# Fitting a nanobody to the strands of the ATP synthase epsilon chain

An arginine stands out at this site on the chloroplast ATP synthase epsilon chain, offering a binder both a positive charge and a long side chain to lean on. The rest of the site, built mostly from strands, mixes hydrophobic and acidic residues.

The target sequence: MTLNLCVLTPNRIVWDSEVKEIILSTNSGQIGVLANHAPIATAVDIGILKIRLANQWLTMALMGGFARIGNNEITILVNDAEKNSDIDPQEAQQTLEIAEANLRKAEGKRQTIEANLALRRARTRVEALNTI

The starting nanobody: QVQLVESGGGLVQAGGTLKLSCAASGSISHLVFIAWYRQAPGKQRELVASIARNGGTSYADSVKGRFTISKDNAENTLYLRMNSLKPEDTAVYYCKAHELIGNEPYAYWGQGTQVTVSS

Predicted complex (target, then binder):
């Protein structure tokens, strides 16, 4: 009994291997997926993907997209994805501080929407570093 | 839905060359990715090489410089040219396609073709 996870961006295949479980942030909340899970197609929110391997959990920061689950296969296509190990901690913290400052300075609806989106992305990258 | 059929596998001596083909039942020009994977006995399936929709290619470190992925959109066929084959390249080779229908990502697998590299 196997569950396979494939994580894609438009430019690359970020992950494609057997896993024991995932925890995925959807637009309706977090879902856990094990082998033999019922079929789902769902939007994927900006958030953390947790991946359980035999003896450990790994994390990725996902920047939103779509997931399809069925027949013990999970395919996730997102705008961007970063493994915990690929995130530079100092750069992630600086990006978070800039995003926070930009939200405080945002004027009007457009700038506020863009600043909030950037902040969610920056927070997620820092969160991925703190979740192993 | 896209059906994929691999061919071109066989037995070859180390240092030899093989060319694998993956024939698709429909157009491959719109696929998000089309790729070759392999699975050796007792091991997990691993990505060997891929082509993104924009034509960008990627290779596993273990095959860089030896393997070349290509596709022919007119013939709806993906290829893998394998040079300087080693015994550790022995595996079943699979074609995989990724398609986006609406916003939903789909994956399709071929049945596989055996490659055996003798020492």

All structures and binding effects described here are inferred by computation, not measured. Numbering is sequential along each chain, rather than by an antibody scheme. Mutations always belong to the binder, and each variant is compared with the template, the best design so far.

## CDR3 and the target's strands

Problem: What does L100D+Y106F, in CDR3, do to the starting design?

Solution: It is predicted to impair binding severely. Asp100 still meets target Leu77, and Phe106 still meets target Arg68. Placing a charge against leucine may be costly, though neither mutation is tested alone.

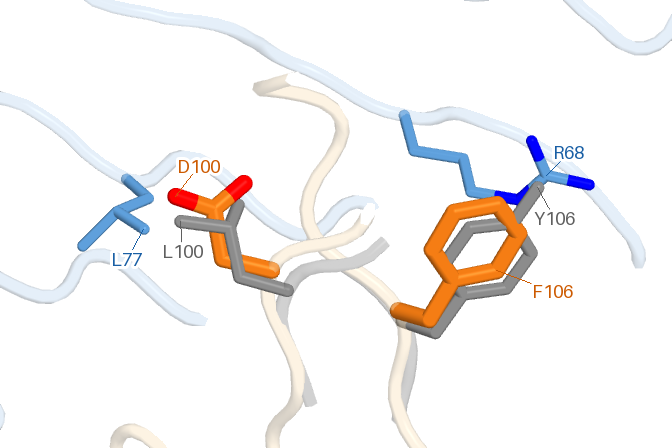
L100D+Y106F beside target Arg68 and Leu77, with old side chains gray, new ones orange and target residues blue. These views use one predicted model apiece and draw its polar contacts as dashes; some don't hold up in repeat predictions, and the text doesn't count them.

Problem: How does L100M+Y106D fare at the same positions?

Solution: The predicted effect is strongly negative. Met100 reaches target Phe66 as well as Leu77, and Asp106 adds a salt bridge to target Arg68. These gains leave the result unexplained.

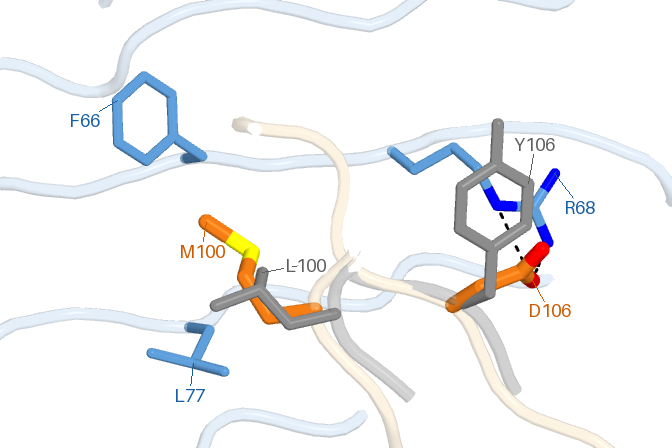
L100M+Y106D with target Phe66, Arg68 and Leu77.

Problem: What about a longer acid, in L100M+Y106E?

Solution: This is predicted to impair binding, though less sharply. The contacts match the previous variant's, so glutamate's extra reach may let it pair with target Arg68 more comfortably than aspartate does.

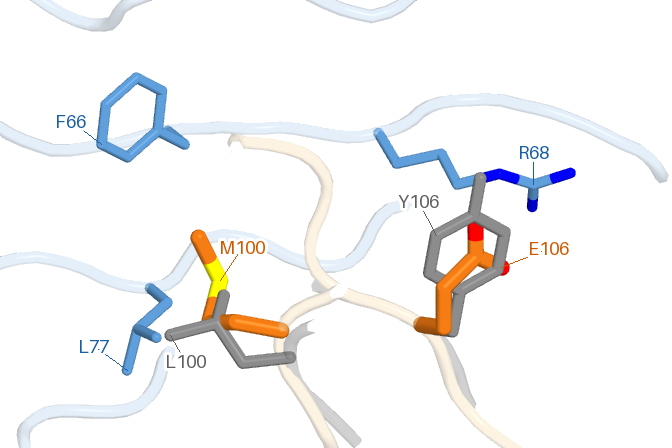
L100M+Y106E with target Phe66, Arg68 and Leu77.

Problem: What happens when K96Y+N103F adds aromatic rings to CDR3?

Solution: A large negative effect is predicted. In the template, Lys96 forms a salt bridge with target Asp16, and Asn103 rests on target Phe66. Tyrosine cannot keep that charge pairing, but the variant has no reliable placement to inspect.

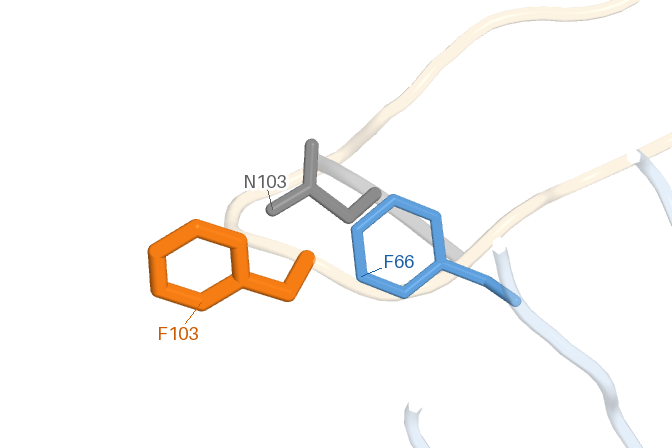
N103F beside target Phe66.

Problem: How does L100Y+Y106D, pairing a ring with an acid, compare?

Solution: It is predicted to impair binding greatly. The original residues lie against target Leu77 and Arg68, respectively, and the new complex is too uncertain to show what replaces those contacts.

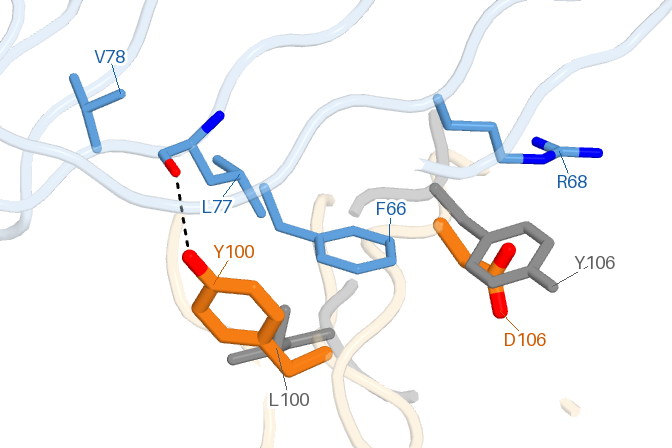
L100Y+Y106D near target Phe66, Arg68, Leu77 and Val78.

Problem: What comes of the polar substitutions L100N+N103H?

Solution: Their predicted effect is strongly negative. His103 keeps the contact with target Phe66, but Asn100 only grazes target Leu77, so the loss of leucine's hydrophobic packing may contribute.

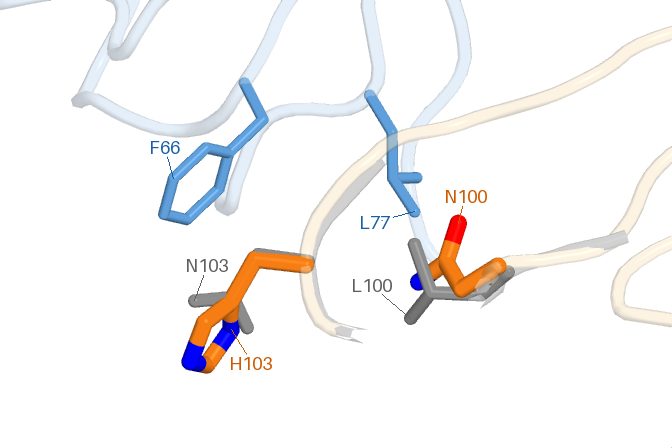
L100N+N103H beside target Phe66 and Leu77.

## The loops around the hydrophobic patch

Problem: What does F33M+L100P do, changing CDR1 and CDR3 together?

Solution: The pair is predicted to impair binding severely. Met33 keeps phenylalanine's contacts with target Leu8, Arg12 and Ile13 but loses target Pro10 and Asn11, while Pro100 lets go of target Leu77. The nanobody shifts, breaking the hydrogen bond from its Gln44 to target Glu18 and parting its Asn103 and Glu104 from target Phe66 and Ala41.

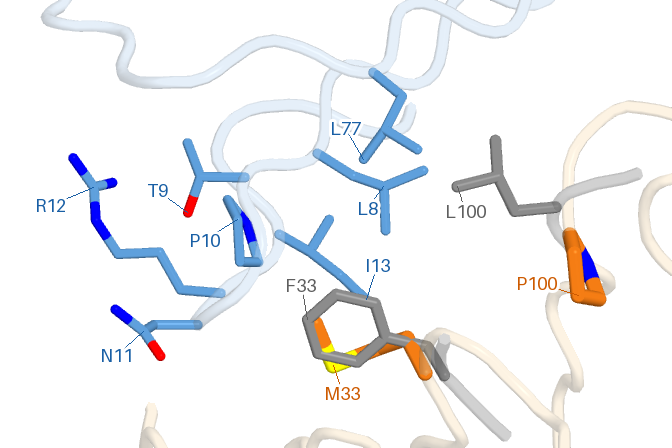
F33M+L100P with target Leu8 through Ile13, and Leu77.

Problem: How does CDR3 respond to P105G+Y106H?

Solution: The predicted effect is large and negative. The template's Pro105 nestles among target Phe66, Ala67, Arg68, Thr75 and Leu77, with Tyr106 also against that arginine. Glycine may remove packing and loosen the loop, although no dependable arrangement emerges.

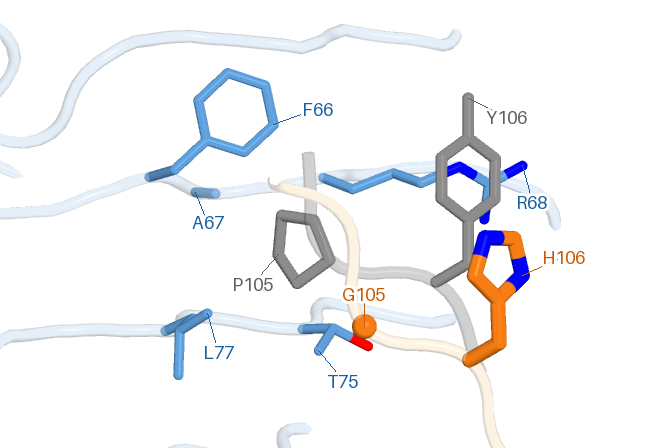
P105G+Y106H with target Phe66, Arg68, Thr75 and Leu77.

Problem: What if F33E+A107K adds charges to CDR1 and CDR3?

Solution: Doing so is predicted to impair binding greatly. Ala107 only brushes target Glu73 and Thr75, whereas Phe33 covers hydrophobic target Leu8 and Ile13, probably poor neighbors for glutamate. Where the variant sits is unclear.

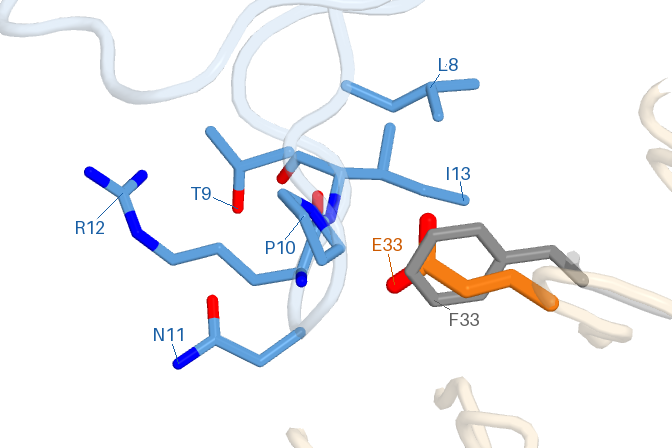
F33E beside target Leu8 through Ile13.

Problem: What do the larger rings of F33W+H98W bring?

Solution: A strongly negative effect is predicted. Trp33 keeps target Leu8 but trades target Pro10 through Ile13 for Thr9 and Leu77, hydrogen bonding to the threonine's backbone. In CDR3, Trp98 adds target Ile13 to histidine's contacts with target Cys6 and Leu8, while Pro105 loses target Ala67. Together, the tryptophans may be too bulky.

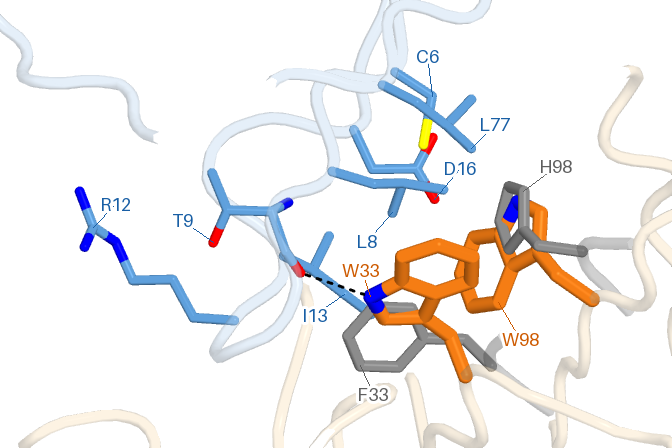
F33W+H98W with target Cys6, Leu8, Thr9, Ile13 and Leu77.

Problem: How does S50R+L100Y, which brings in CDR2, fare?

Solution: This variant is predicted to impair binding substantially. Ser50 originally skims target Ile13, and Leu100 sits against target Leu77. Both replacements are larger, but without a trustworthy model, crowding is only a guess.

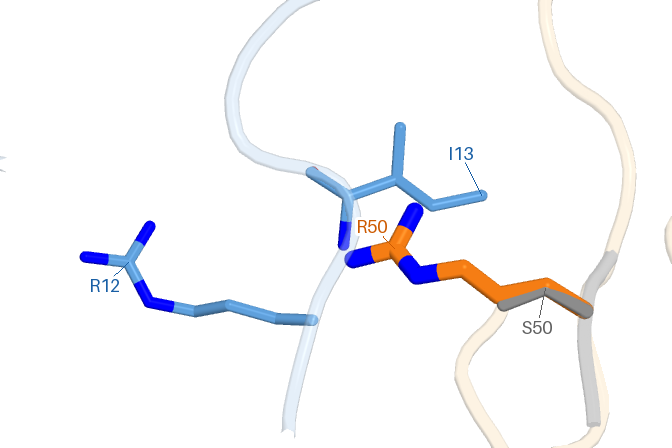
S50R near target Arg12 and Ile13, with the variant laid onto the template's pose.

Problem: What about smaller side chains, in L100V+Y106S?

Solution: The predicted effect is sharply negative. Valine and serine may fall short of target Leu77 and Arg68, which the original residues reach, but their contacts cannot be assigned reliably.

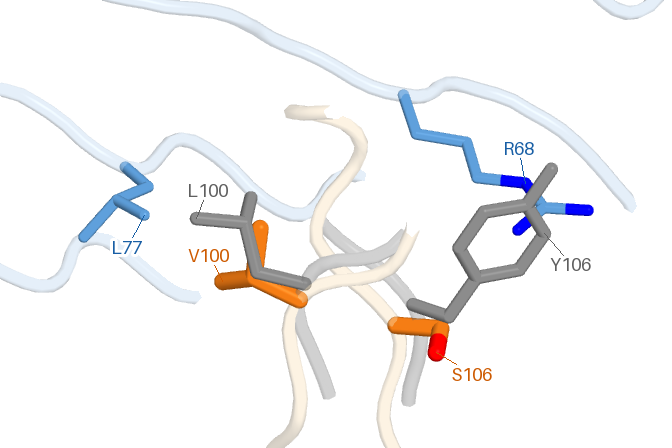
L100V+Y106S beside target Arg68 and Leu77.

Problem: Where does N103G+Y106D leave the design?

Solution: It is predicted to impair binding severely. The mutations remove the side chain touching target Phe66 and the ring touching target Arg68. The resulting complex is too uncertain to explain further.

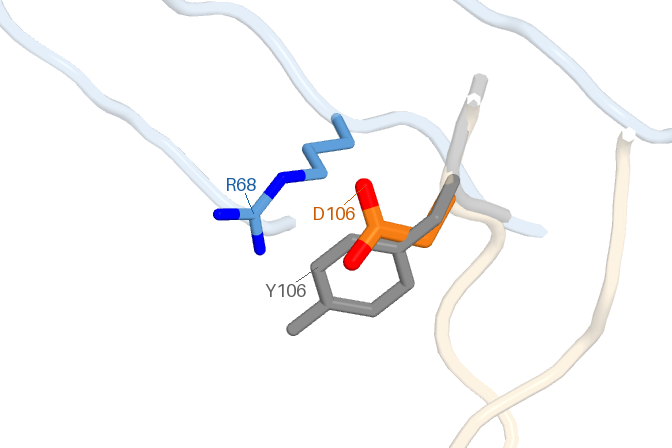
Y106D beside target Arg68.

Problem: What follows from V32L+H98F, in CDR1 and CDR3?

Solution: This pair is predicted to improve binding and becomes the template. Phe98 retains target Cys6 and Leu8 and adds target Ile13, while Leu32 lightly touches target Leu77, where valine had no lasting contact. The binder's Glu104 gains packing against target Arg68, and its Pro105 loses target Ala67. Better hydrophobic coverage may help, but Trp98 also reaches target Ile13, so that contact alone is no guarantee.

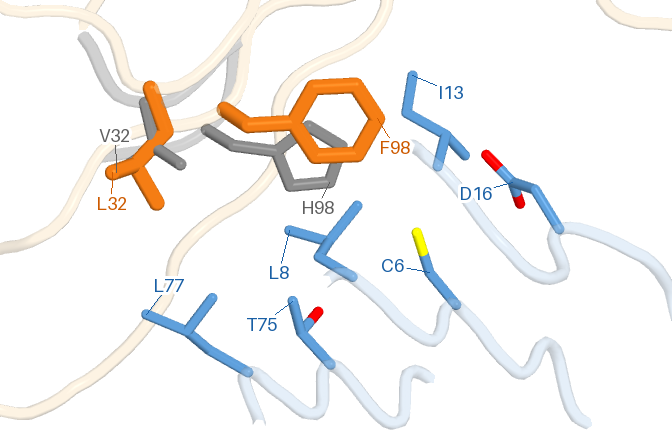
V32L+H98F with target Cys6, Leu8, Ile13 and Leu77.

## The base and flank of CDR3

Problem: With Leu32 and Phe98 in place, what does K96R+P105V do?

Solution: The predicted effect is positive, and both mutations join the template. Arg96 keeps lysine's salt bridge to target Asp16 and also pairs with target Glu73. Val105 holds target Thr75 and Leu77, exchanges target Phe66 for Leu8, and makes backbone hydrogen bonds to target Arg68 and Thr75. Arginine spreads its charge more widely, and valine has a backbone NH that proline lacks. Either could contribute.

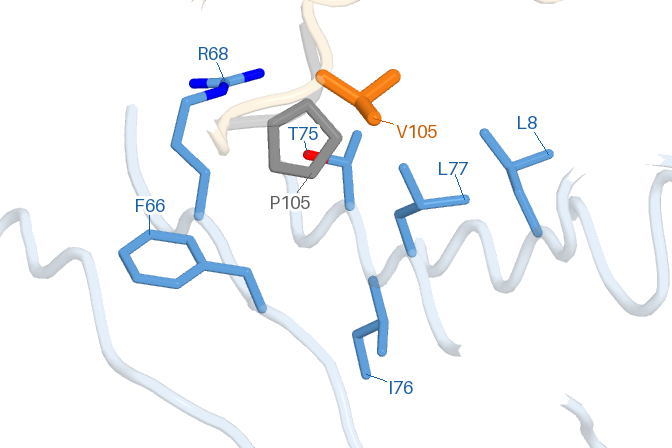
P105V with target Leu8, Phe66, Arg68, Thr75 and Leu77.

Problem: What happens when R96K+Y106F restores lysine and removes a hydroxyl?

Solution: The predicted effect is roughly neutral, so the template stays. Lys96 pairs with target Asp16 but loses target Glu73, and Phe106 leans on target Arg68 as tyrosine does. Unless the changes offset each other, neither the extra bridge nor the hydroxyl seems essential.

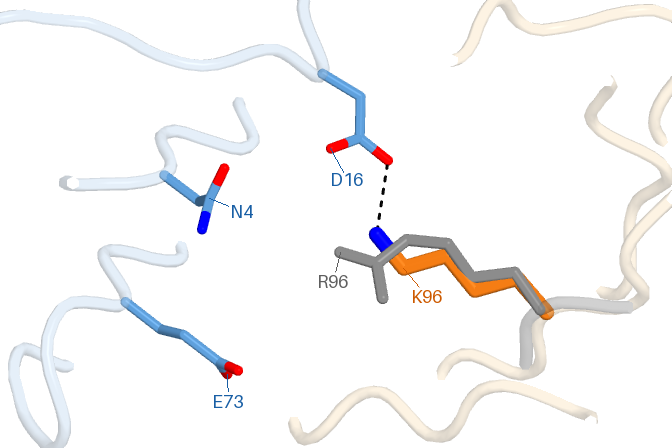
R96K near target Asn4, Asp16 and Glu73.

## The whole interface

The best design carries V32L+K96R+H98F+P105V. Its interface is confidently modelled, and together these mutations are predicted to improve binding greatly over the start.

Its sequence: QVQLVESGGGLVQAGGTLKLSCAASGSISHLLFIAWYRQAPGKQRELVASIARNGGTSYADSVKGRFTISKDNAENTLYLRMNSLKPEDTAVYYCRAFELIGNEVYAYWGQGTQVTVSS

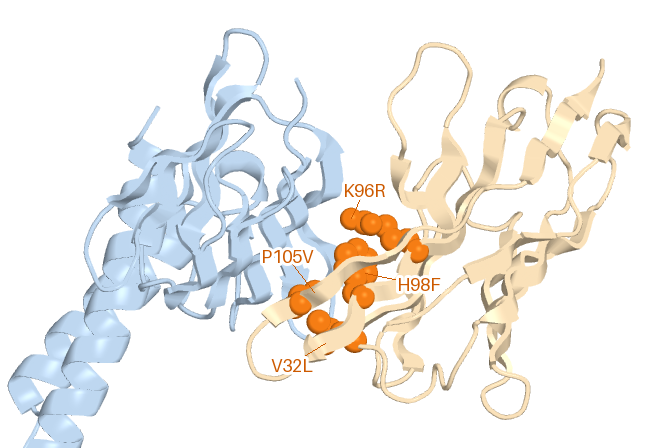
The final complex, with the target pale blue, the binder pale orange and side chains that differ from the start as orange spheres.

The predictions favor a hydrophobic cover over target Cys6, Leu8, Ile13 and Leu77, supplied by the binder's Phe33, Phe98, Leu32, Leu100 and framework Leu47. Beside these, Val105 combines compact packing with backbone hydrogen bonds, while the binder's Asn103 and Glu104 rest on target Phe66.

They also favor lysine or arginine at binder position 96, facing target Asp16 alongside a hydrogen bond from framework Tyr37, and tyrosine or phenylalanine at binder position 106, against target Arg68.

They disfavor every variant that replaces the binder's Phe33 or Leu100, or that puts an acid at position 106, even when a salt bridge forms. Because the mutations all come in pairs, these preferences are best read as patterns across variants.